# Designing a minibinder against CcmA

The surface this binder covers is mostly beta sheet, with an exposed strand edge, hydrophobic side chains nearby and several charged residues around them. It belongs to CcmA, the ATP-binding protein of a heme ABC exporter from Pseudomonadota. All structures and outcomes here come from a prediction model, not from measurement, and real binding may differ.

Target sequence: MALLSLVEVEDLSCERGGRRIFRGLSFAVAAGMALTLEGPNGAGKTSVLRIISGLLNQEIGEVRIHAGAGYVVSDPEERGRLAGWIGHHDGAKGQLTVIDNARFFASLYGSRVDLVSVLDRVGLKRLADVPAQYLSAGQRKRLGLARLILSGRALWLLDEPLSSLDAAGRRLTAELIGQHCDDGGIAIVATHETLGLDATRFFIGNT

Starting binder, 75 residues: MYKYSFKEGEMEAELISSKNKAAFYYEYKGYQQYLVFNKKLTKKEIKKIIKLVKKYGDDPKKLFKKLLKLIKKII

Predicted complex (target, then binder):
Amino acid sequence: MALLSLVEVEDLSCERGGRRIFRGLSFAVAAGMALTLEGPNGAGKTSVLRIISGLLNQEIGEVRIHAGAGYVVSDPEERGRLAGWIGHHDGAKGQLTVIDNARFFASLYGSRVDLVSVLDRVGLKRLADVPAQYLSAGQRKRLGLARLILSGRALWLLDEPLSSLDAAGRRLTAELIGQHCDDGGIAIVATHETLGLDATRFFIGNT
Amino acid sequence: MYKYSFKEGEMEAELISSKNKAAFYYEYKGYQQYLVFNKKLTKKEIKKIIKLVKKYGDDPKKLFKKLLKLIKKII
Repeated sequence: MALLSLVEVEDLSCERGGRRIFRGLSFAVAAGMALTLEGPNGAGKTSVLRIISGLLNQEIGEVRIHAGAGYVVSDPEERGRLAGWIGHHDGAKGQLTVIDNARFFASLYGSRVDLVSVLDRVGLKRLADVPAQYLSAGQRKRLGLARLILSGRALWLLDEPLSSLDAAGRRLTAELIGQHCDDGGIAIVATHETLGLDATRFFIGNT
Repeated sequence: MYKYSFKEGEMEAELISSKNKAAFYYEYKGYQQYLVFNKKLTKKEIKKIIKLVKKYGDDPKKLFKKLLKLIKKII
């Protein structure tokens, strides 16, 4: 895992459909830390994640990702290559099995990790031969977590990672995020639920 | 664990430092700032952060730039 030292967002604003969603948003998340973005739906949580990954342009502000040896990345496309993403869509091919999707993800990221081990870690080992289109919403989330692990990325951007999960799935997700940070990674999580981690909470909303 | 809270008019700030982690929060006139890092702050570092808040607390953009410069030196 190629480590990052800091993710910083400075004086960020976002506009959608001619309306400002938020402004004056600044934060910095150092290696080993998780930050939760909280607030009502429509407050801009997903937009912040999309801006960090370069999928959405901010109205005002700067995004900088710091790598080793003083290397700083601000270009949106380059930022996107530094981040692993879990969102509403997991990028899985519905007609491929769980294990074939994991193989596809591993090929995409150049991962040599044992695929069965990753699927076991996310609780999908017994479903390895099931086409992804037959997975429940919670099982699709677990497949997205597998992709995130296989990405090998130091920056994790997670959009509502607890939605559709039972208590065991939520606990697993929190444990995976915690371990990622313990390994020196960074996580930024858009959520309306508590993670059960010692994570710093950032509330987006009433400005 | 150390916790510092500061309120002056509409400006609000909080600094928390524990065994291995620190977090800073600031809000003023719609500007929100958060810094989180994986280090226990020394008394000197805490004092420097507090001084910056007191000096630049009414100028969110300058405050954040100064805080970032300090944090990059700390981490």

The binder's fourth strand pairs with the target's edge from G24 to A30, and its second helix lies across the target from L6 to D11. Each candidate is made from, and compared with, the best design so far, called the reference. Changes are always to the binder.

## 1. K65→H

K65, on the binder's second helix, forms a salt bridge with the target's E10. Can histidine stand in for it?

Predicted affinity falls, and the change is dropped. H65 makes no lasting contact with the target, probably because it is shorter than lysine and mostly uncharged.

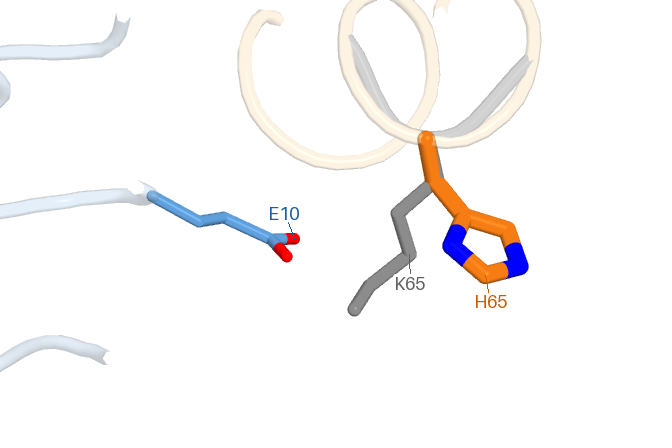
K65→H beside the target's E10, with the old side chain gray, the new one orange and target residues blue. Each close-up shows one of several predicted models, with close polar atoms joined by dashes; the text follows the consensus of the predictions, so the two can differ.

## 2. Q33→Y + K61→V

On the binder's pairing strand, Q33 rests against the target's S26, while K61 on the helix forms a salt bridge with the target's D11. What happens when both are replaced?

The modelled interface deteriorates sharply, so neither change is kept. Y33 still meets S26, but V61 loses D11, and the binder's Q32 loses its hydrogen bonds to the target's G24, S26 and F203. The missing charge pair and the loosened strand may both matter, and the blame cannot be divided between the changes.

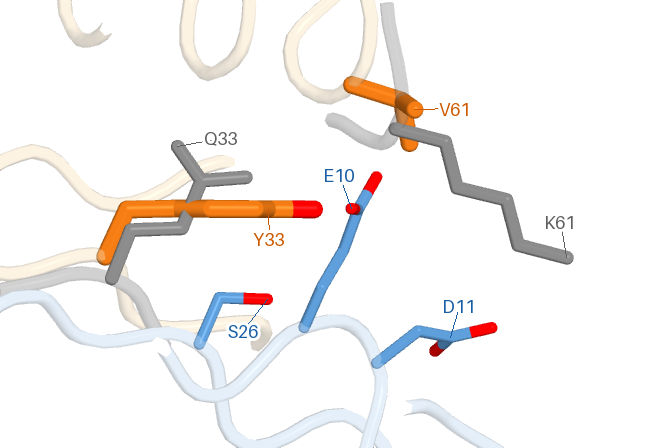
Q33→Y + K61→V with the target's E10, D11 and S26.

## 3. Q32→V + N38→D

The binder's Q32 pairs through its backbone with the target's G24 and S26, and also hydrogen-bonds to the backbone of F203. N38, in the loop after the strand, touches the target's M33. How do valine and aspartate fare?

This candidate scores below the reference and is set aside. V32 keeps the pairing and meets the target's L25, but its side chain cannot hydrogen-bond to F203. D38 still touches M33, while the binder's Y34 and V36 lose the target's F202 and T200 respectively. Losing the glutamine's bond is one plausible cause, though the new negative charge could also contribute.

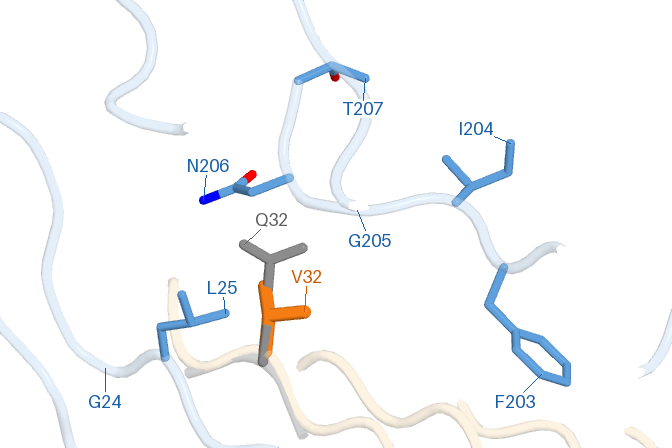
Q32→V among the target's G24, L25 and F203 to T207.

## 4. Q33→M + Y34→H

The binder's Q33 touches the target's S26. Its neighbor Y34 pairs with the target's S26 and A28 and leans on F202. What do methionine and histidine do here?

Predicted affinity holds about level, and the reference stays. M33 only grazes S26. H34 keeps the pairing and the F202 contact, adding a hydrogen bond to the backbone of the target's R201. Tyrosine seems replaceable, although the two changes could offset each other.

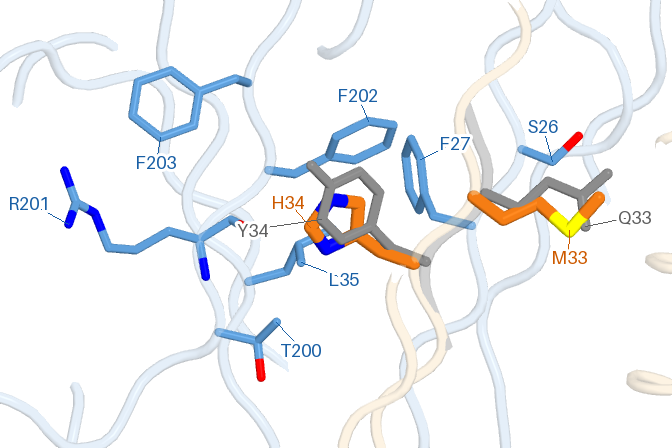
Q33→M + Y34→H near the target's S26, R201 and F202.

## 5. Q33→I

Once more the binder's Q33 gives up its place against the target's S26. What does isoleucine bring?

The change is predicted to boost binding, and this candidate becomes the reference. I33 hardly reaches S26, and the binder's F64 gains contact with the target's V9, as it also does in candidate 4. The contacts therefore explain little. Isoleucine's branched side chain favors beta structure and may steady the pairing strand.

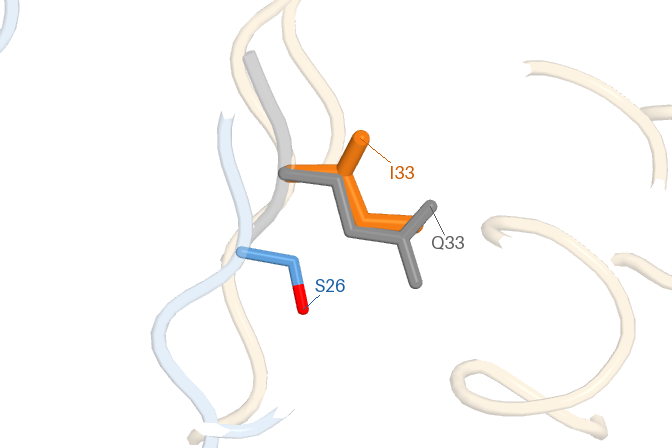
Q33→I beside the target's S26.

## 6. Y34→E + V36→F

The binder's Y34 now touches the target's L25 and F202 and hydrogen-bonds to the F203 backbone. V36 sits against the target's M33, T200 and F202. Both also take part in the strand pairing. How does the site respond to a charge and a larger ring?

The candidate scores far below the reference and is discarded. The model cannot place the binder with confidence, so there are no contacts to read. Glutamate may be unwelcome among hydrophobic groups, and phenylalanine may crowd the space that valine fills.

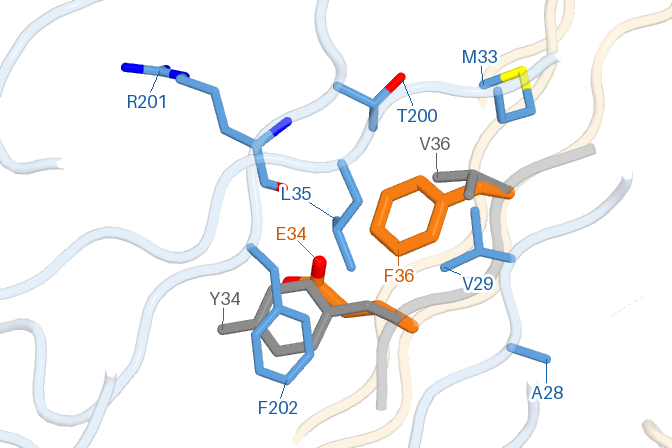
Y34→E + V36→F with target residues including A28, V29, M33, T200 and F202.

## 7. Y26→H + L68→I

Y26, on the binder's third strand, has no regular contact with the target, and L68 on the helix lies against the target's E8. Does this pair shift the prediction?

Predicted affinity is essentially unchanged, and neither change is adopted. H26 stays out of the interface and I68 still meets E8. The binder's K72 loses both the target's L6 and its salt bridge with E8, which hints that these contacts are dispensable.

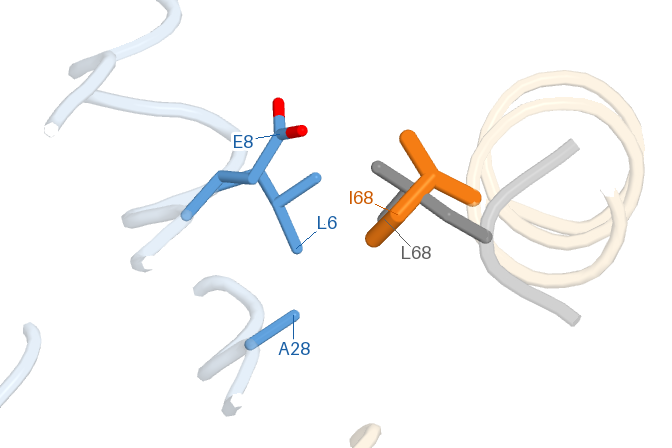
L68→I near the target's L6, E8 and A28.

## 8. Y34→E

The binder's Y34 lies against the target's L25 and F202 and bonds to the F203 backbone. What does glutamate do here with V36 left in place?

Predicted affinity decreases, and the reference is retained. E34 keeps the strand pairing and sits against the target's L35, T200 and F202, while the binder's Y25 and V36 lose F202. Placing a carboxylate in this largely nonpolar patch is probably costly. The loss is smaller than in candidate 6, suggesting that V36→F adds harm there.

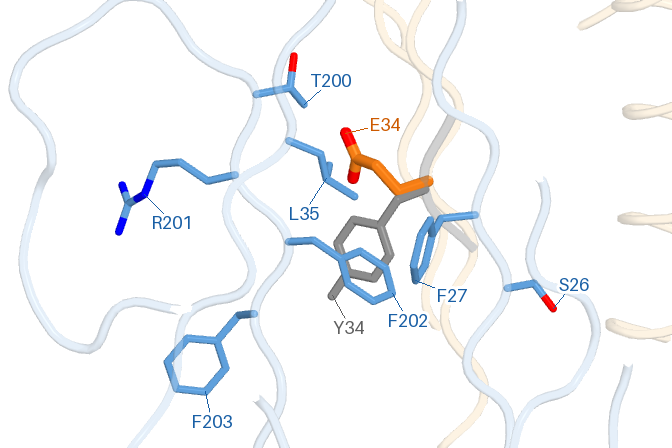
Y34→E with target residues including L35, T200 and F202.

## 9. I71→Q + K72→I

Near the end of the binder's helix, I71 makes no steady contact with the target. K72 touches the target's L6 and forms a salt bridge with E8. What follows when the polar and hydrophobic characters trade places?

The modelled interface improves, and both changes enter the reference. I72 keeps L6 without the salt bridge, and Q71 brushes the target's L6, A28 and A30. The binder's N38 gains contact with A30 and a hydrogen bond to the backbone of the target's A31. Better seating of that loop may account for the gain, but neither change can be credited alone.

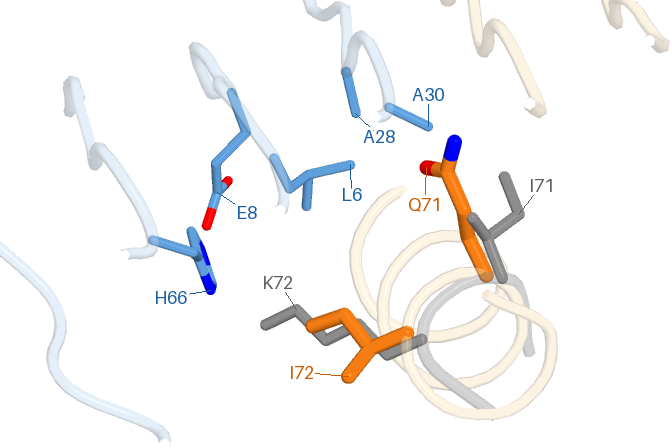
I71→Q + K72→I near the target's L6, E8, A28, A30 and H66.

## 10. N38→L

The binder's N38 touches the target's A30 and M33 and hydrogen-bonds to the A31 backbone. Is the similarly sized leucine a match for it?

Predicted affinity falls steeply, and the change is rejected. No reliable bound arrangement emerges. Leucine's side chain cannot form hydrogen bonds, so the loop may have lost an anchor.

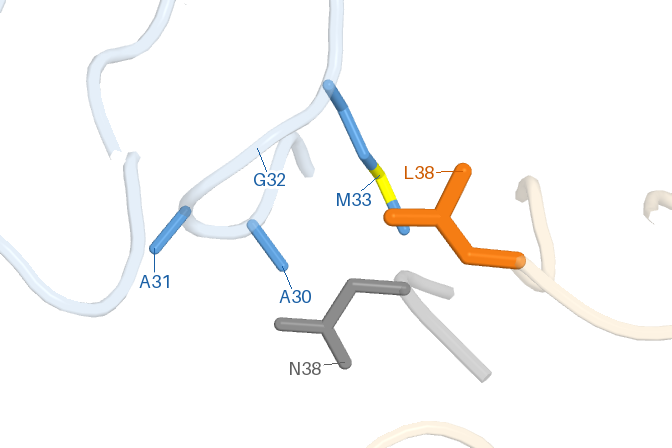
N38→L with the target's A30, A31, G32 and M33.

## 11. A23→V + L68→V

A23, on the binder's third strand, has no stable contact in this reference, while L68 rests on the target's E8. What comes of valine at both positions?

The candidate scores about even with the reference, which stands. V23 reaches the target's T200 and V68 still meets E8. The binder's F64 and Q71 gain contact with E8 and L6 respectively, but its K65 comes near the like-charged R64 of the target. Small gains and costs may cancel.

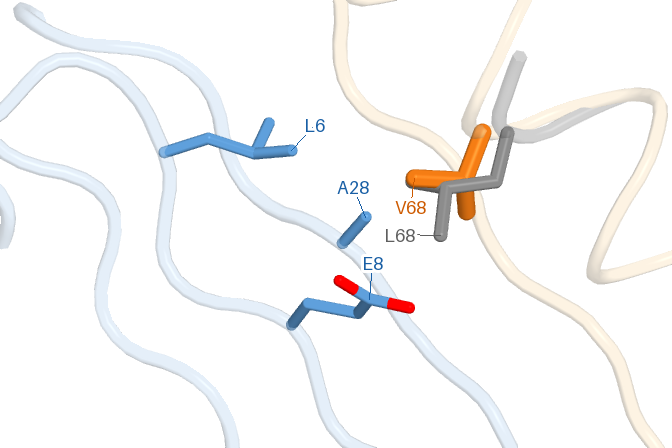
L68→V near the target's L6, E8 and A28.

## 12. L68→Y + I72→L

The binder's L68 and I72, one helical turn apart, touch the target's E8 and L6 respectively. How do tyrosine and leucine compare?

The pair is predicted to diminish binding and is not carried forward. Y68 keeps E8, and L72 touches the target's H66 as well as L6. The binder's K65 again approaches the target's R64, but it does so without a net penalty in candidate 11. The contacts offer no clear explanation, though tyrosine may be too bulky where smaller aliphatic residues fit.

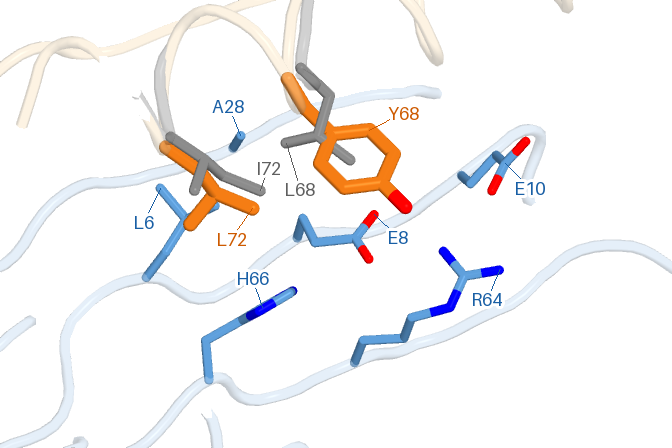
L68→Y + I72→L with target residues including L6, E8, R64 and H66.

## 13. Y34→L

In this reference, the binder's Y34 pairs with the target's S26 and A28, and its ring touches the target's L35 and F202. What does leucine do in its place?

Predicted affinity rises, making this candidate the new reference. L34 preserves the pairing and nestles against the target's T200 and F202, while the binder's Q32 gains the target's L25. Glutamate also reaches T200 and F202 yet scores below its reference, so the patch appears to favor a compact, nonpolar side chain.

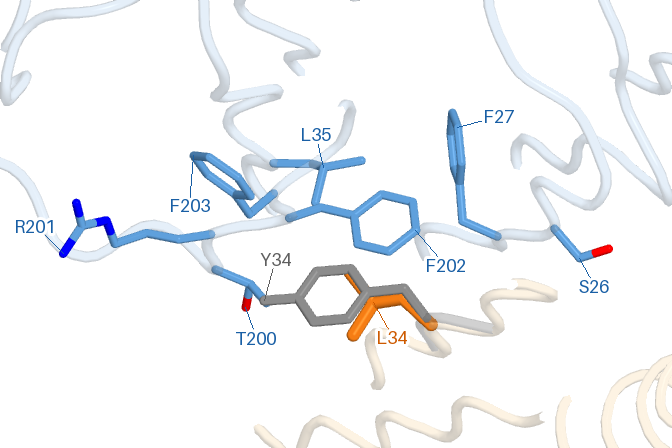
Y34→L with target residues including S26, T200 and F202.

## 14. N38→L

With L34 in place, the binder's N38 still touches the target's A30 and M33 and bonds to the A31 backbone. How does leucine fare in this setting?

The modelled interface deteriorates severely, and N38 stays. L38 lies against the target's G32 and M33, without the hydrogen bond. The binder's V36 loses its backbone pairing with the target's A28 and A30 and its contact with V29. This suggests that asparagine helps pin down this end of the strand.

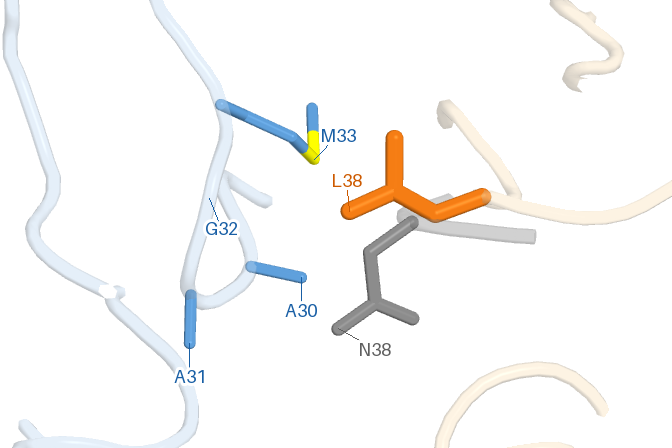
N38→L beside the target's A30 to M33.

## 15. K61→R

K61 on the binder's helix forms a salt bridge with the target's D11. What difference does arginine make?

Predicted affinity barely moves, so lysine remains. R61 makes the same salt bridge, suggesting that either long, positive side chain serves.

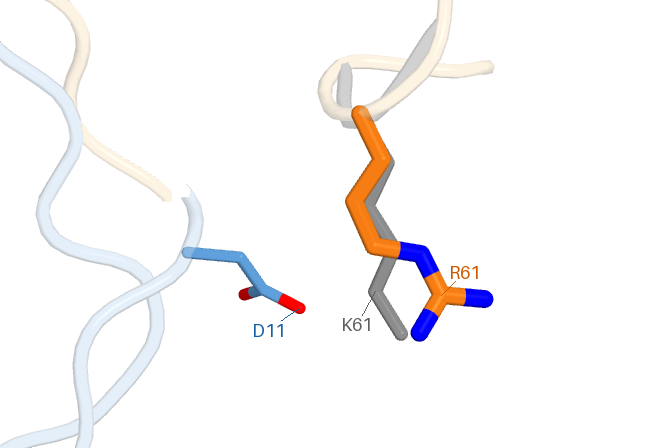
K61→R beside the target's D11.

## 16. A23→G + I72→R

The binder's A23 just skims the target's T200, and I72 rests on the target's L6. What is the effect of glycine and arginine?

The candidate scores on a par with the reference and is not taken up. G23 makes no lasting contact, while R72 touches the target's L6 and H66. Arginine's long hydrocarbon stem may cover L6 much as isoleucine does.

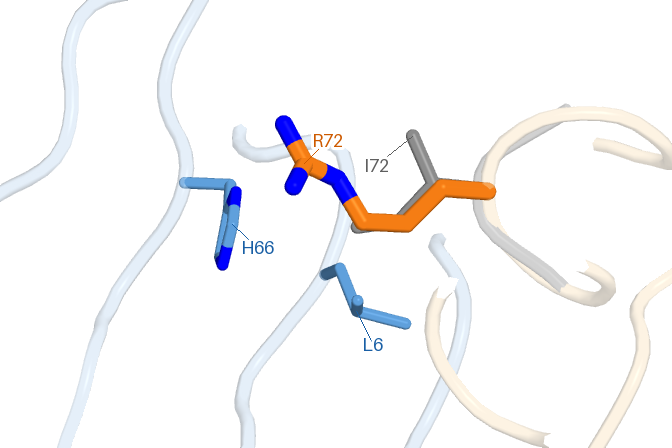
I72→R with the target's L6 and H66.

## The resulting design

The best design is candidate 13, which carries Q33→I + Y34→L + I71→Q + K72→I. It scores far above the starting binder, and its interface is modelled with confidence.

Final sequence: MYKYSFKEGEMEAELISSKNKAAFYYEYKGYQILLVFNKKLTKKEIKKIIKLVKKYGDDPKKLFKKLLKLQIKII

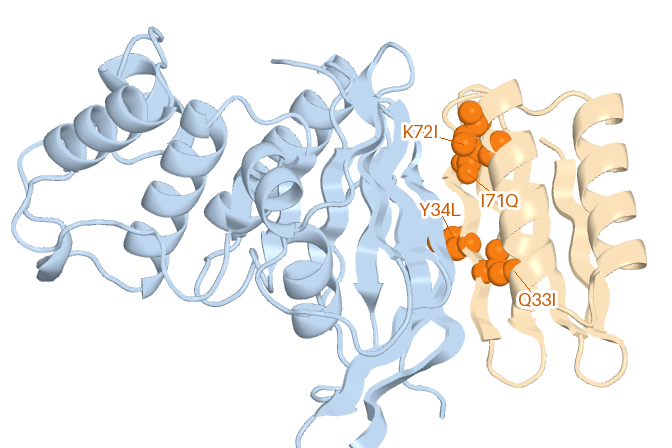
The final complex, with the target pale blue, the binder pale orange and side chains that differ from the start as orange spheres.

## What this target wants

The predictions favor a binder strand whose positions 32, 34 and 36 pair with the target's G24, S26, A28 and A30. Side-chain hydrogen bonds appear to secure its ends, from Q32 to the target's F203 backbone and from N38 to its A31 backbone. Between them, the favored residues are isoleucine at 33, leucine at 34 against the target's T200 and F202, and valine at 36 against its V29, M33 and T200.

On the binder's helix, long positive side chains at 61 and 65 suit the target's D11 and E10, and F64 covers its V9, E10, S26 and F27 throughout the final contact patch. Position 68 accepts leucine, isoleucine or valine. Q71 and I72 are favored as a pair, although 72 also appears to tolerate arginine, and a salt bridge to the target's E8 seems unnecessary.

The predictions argue most clearly against leucine at 38, glutamate at 34 and histidine at 65. Bulky rings at 33, 36 or 68, valine at 32 or 61, aspartate at 38 and leucine at 72 also call for caution, though each is seen only alongside another change.